# Shaping a nanobody against the RCK C-terminal domain of YidE

An arginine, long and positively charged, lies on a strand of the target beside a serine and near several aliphatic residues. The target is the RCK C-terminal domain of the putative transport protein YidE from Escherichia coli O127:H6.

Target sequence: DTSLSTKGTDLRVERVVVTNENVLGKRIRDLHFKERYDVVISRLNRAGVELVASSDISLQFGDILNLVGRPSAIDAVANVLGN

Starting nanobody sequence: EVQLVESGGGLVQPGRSLTLSCAASGSGFERDIMGWYRQAPGKQRELVAAIVDTHIIQADSVKGRFTISRDNAKNSIYLQMNSLRPEDTALYYCARITLSGEIRDYWGQGTQVTVSS

Here is the predicted structure of the unmutated complex.
């Protein structure tokens, strides 16, 4: 769901919870979301604290990520992060 | 209240350059997502480029030709448009997405860019 969307051509922002075991412990840079999907993680909330999503941060179960990108790319990344 | 004012549009010949500016009001500018959208007659509005923190997302059609930048001291973003083509003709909008609390979007009124011989 996006506030800027016009039939899927706009930028979308979505909050996604990290639950996929396959990404736990990986650094954001090692997921290659920008390169593969043109999706950016803008903020990370961990245990109620908002952090800058630097490329060196390793994902933990329950991290809430703000994903920014095109609708279809966001959906693809959301599937990678959780289920 | 957030307000966005675009400027810099005009009529230019193909192959030439323009720089668009967007001045934003309100607090939190440096933490917000800022971007440029465009809408050509008879077409849907489309994303041209956006800045998310230090990352840039841009349309494939403008890669290598357009550059978005941000000046936090002036609460402004810019769009440098090089090698303009007739298909770049559109009304260009500045957009701001605030992420504090609810996600909300704000739009300027737009500045017209016309690329024509």
């Amino acid at each position: 769901d996006t506030s800027l969307s016009t039939k899927g051509t706009d930028l979308r922002v979505e909050r996604v919870v990290v639950t996929n075991e396959n990404v736990l412990g990986k650094r954001i840079r090692d997921l290659h979301f920008k390169e593969r999907y043109d999706v950016v993680i803008s903020r990370l909330n961990r245990a109620g604290v908002e952090l800058v999503a630097s490329s060196d941060i390793s994902l933990q179960f329950g991290d809430i990520l703000n994903l920014v990108g095109r609708p279809s790319a966001i959906d693809a990344v959301a599937n990678v992060l959780g289920n | 209240e957030v307000q966005l004012v675009e400027s810099g549009g005009g009529l230019v010949q193909p192959g030439r350059s323009l720089t668009l500016s967007c001045a934003a009001s309100g607090s939190g500018f440096e933490r917000d997502i800022m971007g440029w959208y465009r809408q050509a007659p008879g077409k849907q509005r489309e994303l041209v480029a956006a800045i998310v923190d230090t990352h840039i997302i841009q349309a494939d059609s403008v890669k290598g030709r357009f550059t978005i930048s941000r000046d936090n001291a002036k609460n402004s973003i810019y769009l440098q448009m090089n090698s303009l083509r007739p298909e770049d003709t559109a009304l260009y909008y500045c957009a701001r997405i605030t992420l504090s609390g609810e996600i909300r979007d704000y739009w300027g009124q737009g500045t017209q860019v016309t690329v024509s011989s």

All structures and outcomes here were computed, and none was checked by experiment. Each variant was made from the best design so far, called the reference, and compared with it. Mutations always refer to the nanobody.

## 1. R31Q

R31 in CDR1 became glutamine. It had no dependable contacts, since the starting design had no reliable placement on the target. The variant ranked about the same. Removing this charge left the placement uncertain, and R31 stayed.

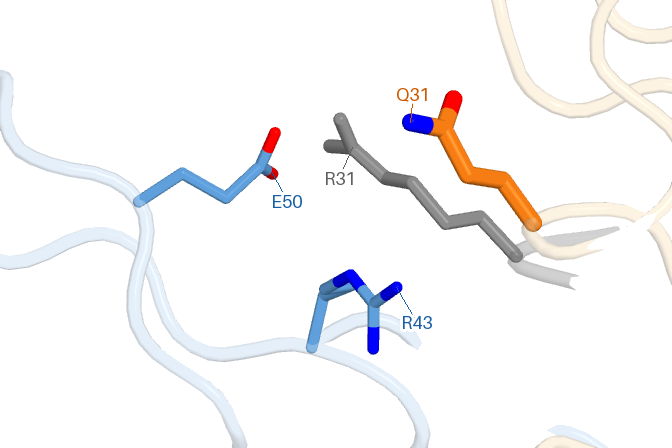
R31Q is shown near target R43 and E50, with the old side chain gray, the new one orange and target residues blue. Only one of the repeated predictions is pictured each time, with dashes for its possible hydrogen bonds; some don't hold up in repeat predictions, and the text doesn't count them.

## 2. I56D

Aspartate replaced I56 in CDR2, which likewise had no assignable partner. This variant ranked as poorly as the reference. The added acid produced no settled pose and was dropped.

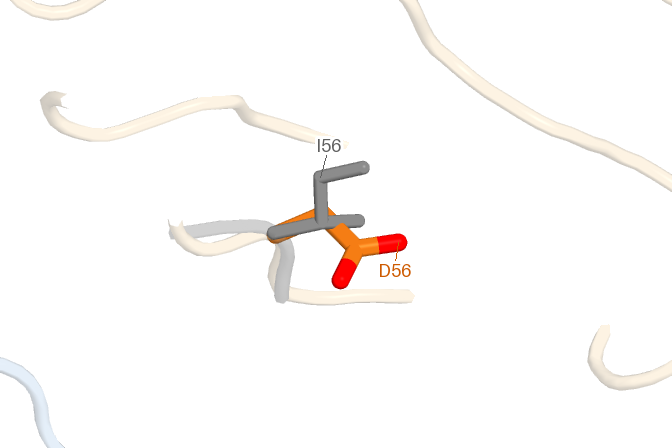
I56D is shown with no target residue near enough to draw.

## 3. I33M

I33 in CDR1, also without defined contacts, became the more flexible methionine. The ranking remained just as poor. The nanobody still had no clear position, so the starting design remained the reference.

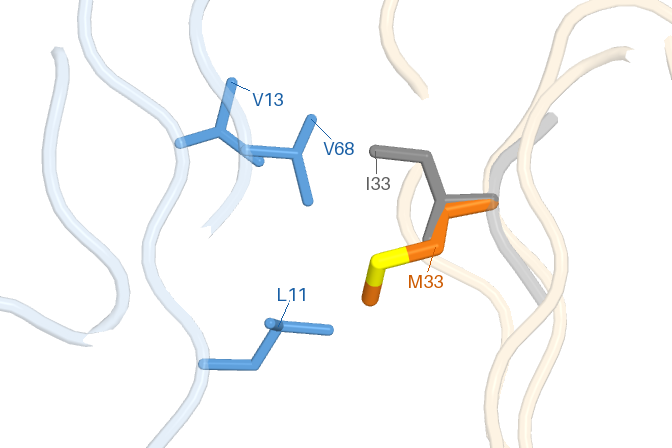
I33M is shown with target L11, V13 and V68.

## 4. L99E

In CDR3, glutamate replaced L99, another residue with no established partner. The modelled interface improved greatly. E99 lay against target R43 and formed a salt bridge with it. Glutamate can rest its methylene groups along an arginine while pairing with its charge, which probably helped to fix the pose. This variant became the reference.

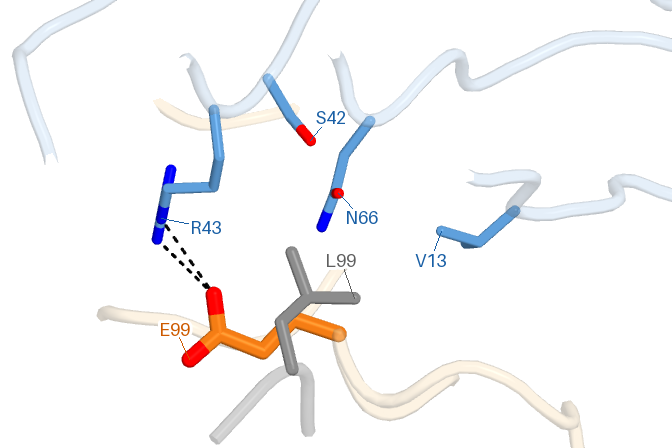
L99E is shown with target V13, S42, R43 and N66.

## 5. E99I

E99, the salt-bridge partner of target R43, was changed to isoleucine. The variant ranked worse. I99 still touched R43, but the pose shifted and binder D53 also lost its salt bridge to that arginine. New contacts from binder R45 to target G8 and binder I57 to target L11 apparently did not repay the lost charge pairing. E99 was retained.

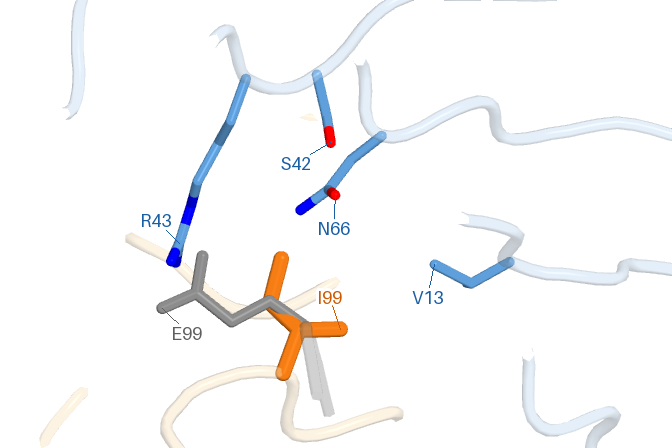
E99I is shown with target V13, S42, R43 and N66.

## 6. D53L and E99L

Leucines replaced D53 in CDR2 and E99, both of which formed salt bridges with target R43. The ranking hardly moved, and the reference stood.

In a shifted pose, L99 rested on target V13, L53 grazed target V40, I41 and S42, and binder Y37 and R45 hydrogen-bonded to the target backbone at T9 and G8. Because L99 was the original residue, this variant was simply the starting design with D53L. An acid at 99 was therefore not the only route to a defined pose, and the alternative contacts may have offset the missing salt bridges.

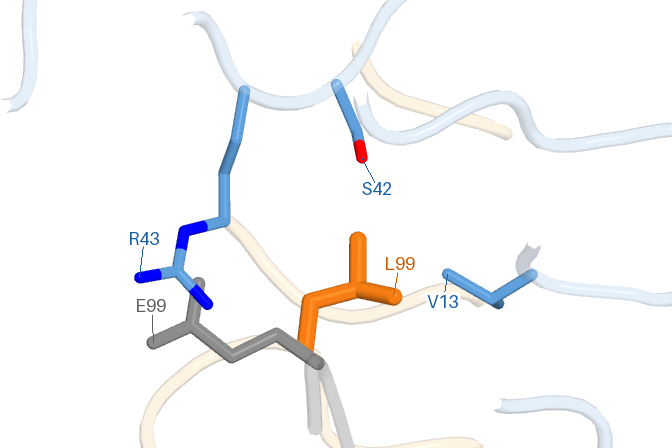
E99L is shown with target V13, S42 and R43.

## 7. D53N and D105E

D53, paired with target R43, became asparagine, while D105 in CDR3, which had no consistent contact, became glutamate. The variant ranked far better and was adopted as the reference.

N53 hydrogen-bonded to the backbone of target I41 and S42, whereas E105 only brushed target T6. Binder D32 took up a salt bridge with R43, and binder I57 and I97 settled on target L11 and V13, respectively. Unlike aspartate, asparagine can donate side-chain hydrogen bonds to backbone carbonyls. That may have helped, but the gain belongs to the pair, since neither mutation was tested alone.

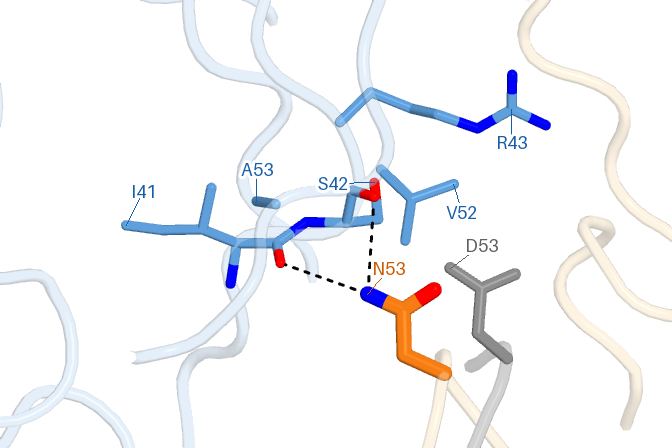
D53N is shown with target I41, S42 and R43.

## 8. E99R

Arginine was substituted for E99, which by now paired with target R43, hydrogen-bonded to target S42 and N66, and made a backbone hydrogen bond to target R15. The modelled interface deteriorated sharply. The nanobody adopted a different pose, with R99 only skimming target V17, T19, G82 and N83. A positive charge close to R43 was probably repelled, and the mutation was discarded.

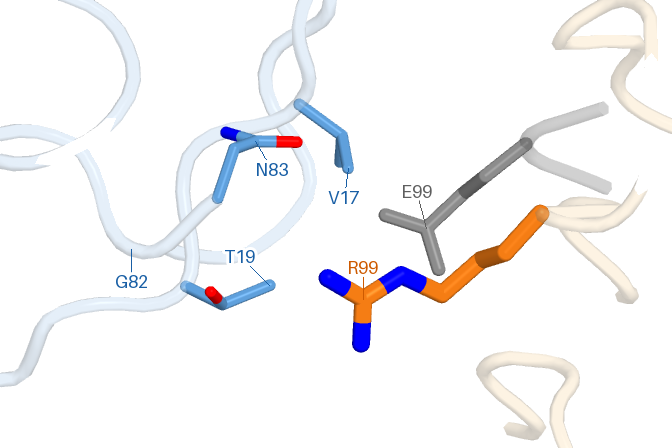
E99R is shown with target V17, T19, G82 and N83, with the old binder overlaid on the new pose.

## 9. E99Q

Glutamine, similar in shape but neutral, replaced E99 amid target R15, S42, R43 and N66. This variant ranked worse and was not kept. Q99 preserved the hydrogen bonds and packing, but its salt bridge to R43 was gone, as was that of binder D32. With so much local geometry conserved, the comparison suggests that the charge itself mattered in this pose.

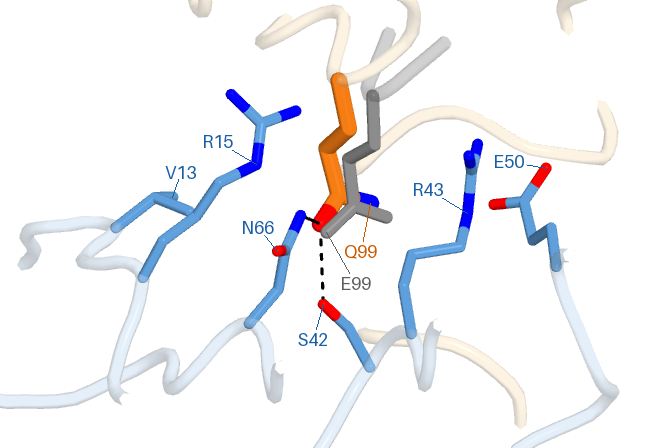
E99Q is shown with target R15, S42, R43 and N66.

## 10. E105Y

E105, in glancing contact with target T6, became tyrosine. The ranking was essentially unchanged, and E105 stayed. Y105 lay against target K7 and G8 and hydrogen-bonded to the backbone of target L11 and V13, while further contacts appeared elsewhere. These additions do not explain the lack of improvement.

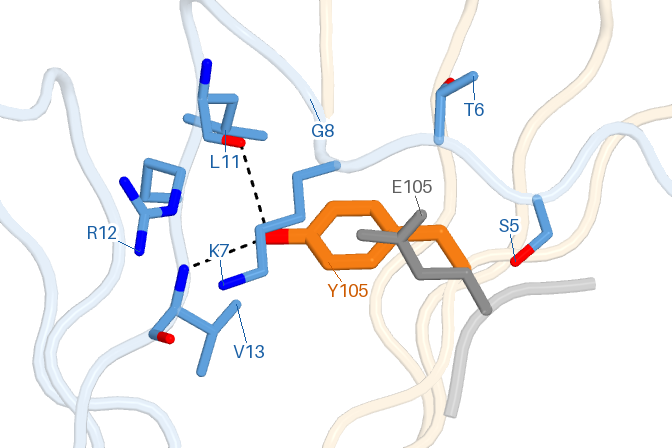
E105Y is shown with target T6, K7, G8, L11 and V13.

## 11. E99Q and S100T

Glutamine again replaced E99, the partner of target R43, and threonine replaced S100, which scarcely reached that arginine. The modelled interface deteriorated, and neither mutation was kept. Q99 held its hydrogen bonds and T100 remained peripheral, but R43 lost its salt bridges to binder positions 99 and 32. The result resembled E99Q alone, so the missing charge was probably enough to account for it.

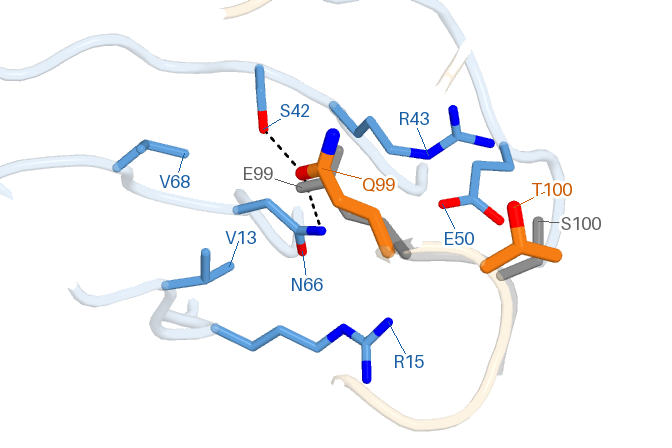
E99Q and S100T are shown with target R15, S42, R43 and N66.

## 12. A50L

Binder A50, just within reach of target L11, was enlarged to leucine. The variant ranked worse. L50 did pack against L11, but binder I33 lost contact with target V68 and binder D32 lost its salt bridge to target R43. The extra bulk may have nudged CDR1 out of place, and alanine was retained.

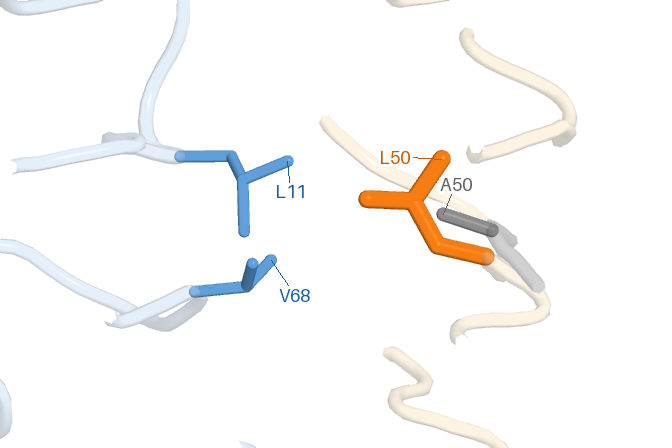
A50L is shown with target L11 and V68.

## 13. E105L

Leucine replaced E105, which still only brushed target T6. The modelled interface improved slightly, making this the reference. L105 packed against T6, and its backbone hydrogen-bonded to that of target L4. Binder L47 also gained contacts with target D10. A medium-sized nonpolar side chain may have let CDR3 lie closer to this target loop, although the effect was small.

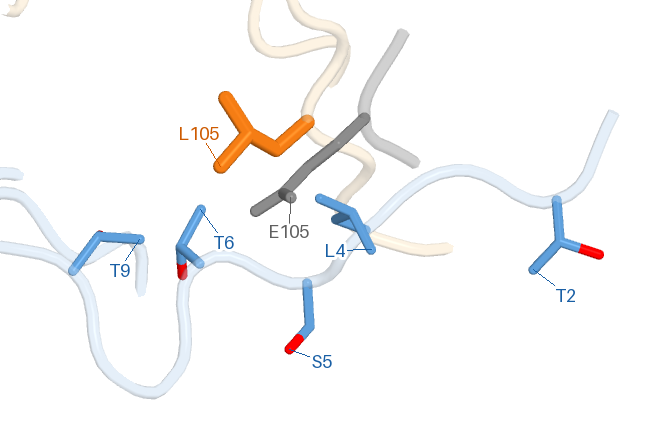
E105L is shown with target L4, S5 and T6.

## 14. R31A and L105N

Alanine replaced R31, which made a backbone hydrogen bond to target R43 despite their like charges, and asparagine replaced L105, which contacted target L4 and T6. Together they ranked worse and were set aside. A31 kept the backbone bond, but N105 made no lasting contact, and binder L47 let go of target D10. The losses point toward position 105, though the paired change cannot establish that.

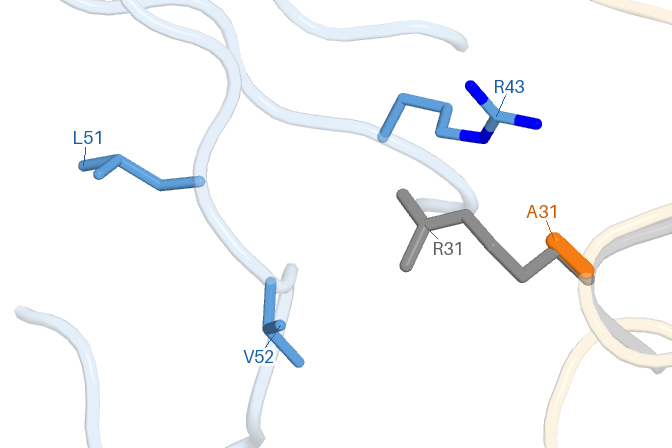
R31A is shown with target R43, L51 and V52.

## 15. I57H and G101Q

I57 in CDR2, nestled among target L11, D38, V40 and V68, became histidine. G101 in CDR3, whose backbone bonded to target R15, became glutamine. The variant ranked worse, leaving the reference in place.

The nanobody sat differently, with H57 hydrogen-bonding to target E21 and touching target F61, while Q101 had no regular partner. A polar ring may have suited the largely aliphatic patch poorly, or the loop may have needed glycine's flexibility. The two effects could not be separated.

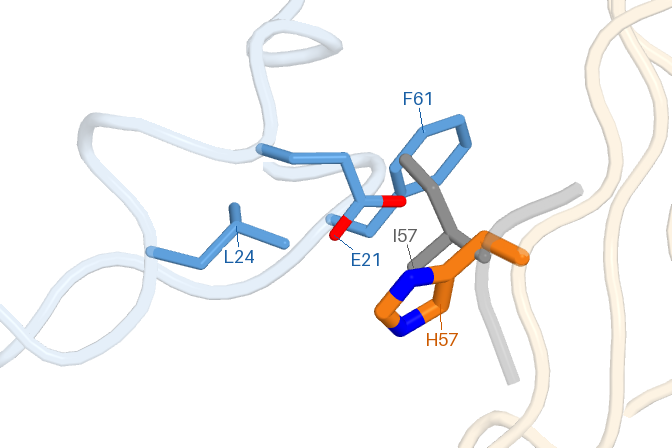
I57H is shown with target E21, L24 and F61, with the old binder overlaid on the new pose.

## 16. N53F

N53, hydrogen-bonded to the backbone of target S42, was changed to phenylalanine. The modelled interface held about level. F53 leaned on S42, and binder R104 gained a hydrogen bond to target S3. These contacts may have compensated for the lost bond, suggesting that position 53 did not strictly need an amide. The reference kept N53.

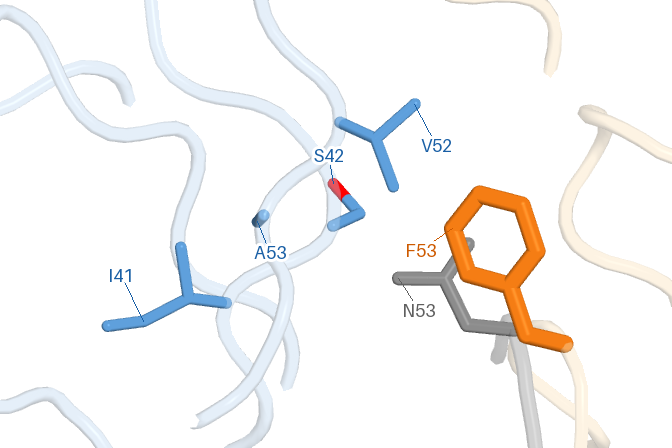
N53F is shown with target I41, S42, V52 and A53.

## 17. E99L

E99, engaged with target R15, S42, R43 and N66, was returned to leucine. The variant ranked far worse and was dropped. L99 retained the backbone bond to R15 and the packing against R43, but could form neither the salt bridge nor the hydrogen bonds to S42 and N66. Binder L105 also lost its bond to target L4.

Glutamine had given up only the charge, so leucine's larger penalty plausibly reflected losing the hydrogen bonds too. Leucine had been tolerated in variant 6, but alongside L53 and in a shifted pose.

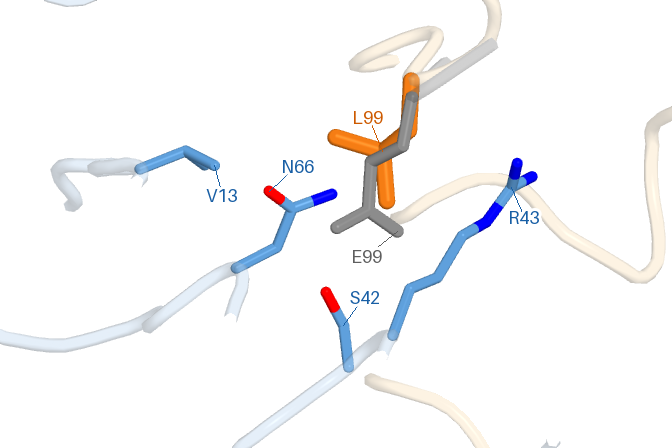
E99L is shown with target V13, S42, R43 and N66.

## 18. R31E

Glutamate replaced R31, whose backbone bond to target R43 held like charges close together. The ranking stayed about the same, and R31 remained. E31 kept the backbone bond but formed no salt bridge. Since alanine had also preserved this bond, position 31 seemed to act mainly through its backbone.

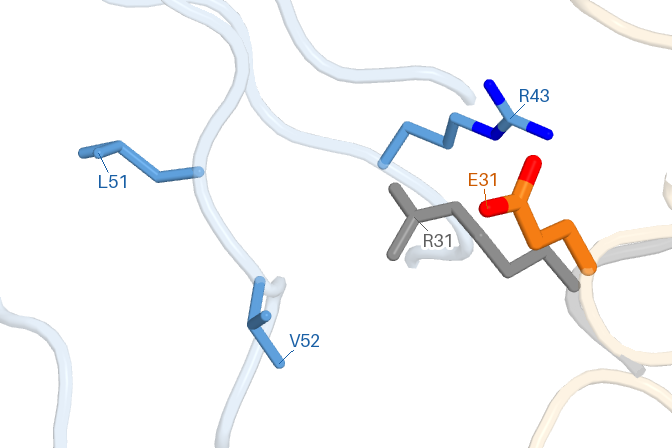
R31E is shown with target R43, L51 and V52.

## 19. V52N and I57Y

Binder V52, resting on target V40, S42 and V68, became asparagine, and I57, against target L11, D38, V40 and V68, became tyrosine. The modelled interface deteriorated severely, and both mutations were rejected. In a different pose, N52 barely reached target T19 and F61, and Y57 lay on target L24 and F61. Added polarity and bulk probably disrupted the fit over the target valines, though neither mutation can be blamed alone.

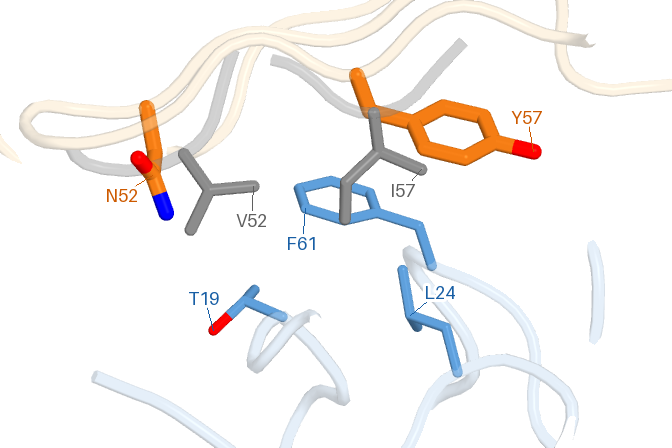
I57Y and V52N are shown with target T19, L24 and F61, with the old binder overlaid on the new pose.

## What the target wants from a binder

The best design was variant 13, carrying D53N, L99E and D105L relative to the start. It ranked far better than the starting nanobody, and its interface was predicted with confidence.

Final sequence: EVQLVESGGGLVQPGRSLTLSCAASGSGFERDIMGWYRQAPGKQRELVAAIVNTHIIQADSVKGRFTISRDNAKNSIYLQMNSLRPEDTALYYCARITESGEIRLYWGQGTQVTVSS

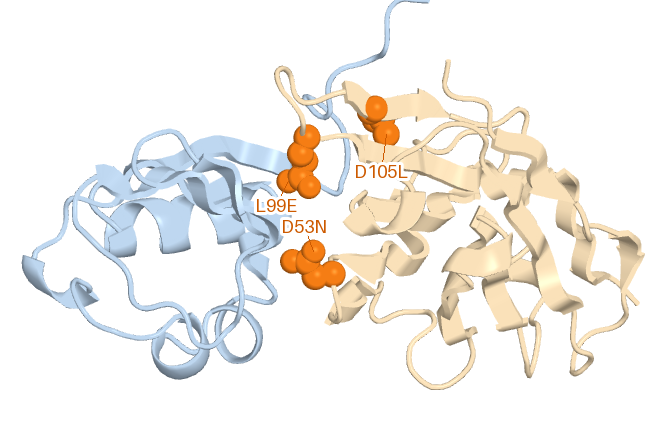
The whole final complex is shown with the target pale blue, the binder pale orange and side chains that differ from the start as orange spheres.

Above all, the predictions favored glutamate at binder position 99, where it paired with target R43 and hydrogen-bonded to target S42 and N66. Binder D32 supplied another acid for the same arginine. Around this polar centre, the favored pose used aliphatic side chains: binder I33, V52 and I57 over the target's L11, V40 and V68 patch, and binder I97 and I103 against target V13. Support for these came from contacts and, at 52 and 57, paired mutations, so it was less direct.

At binder position 53, neutral asparagine and phenylalanine served about equally. Leucine had a slight advantage at 105, and position 31 accepted either charge. In this pose, the predictions argued against neutralizing or reversing the charge at 99, enlarging A50 to leucine, or making combined changes that put polar or bulky residues onto the aliphatic patch.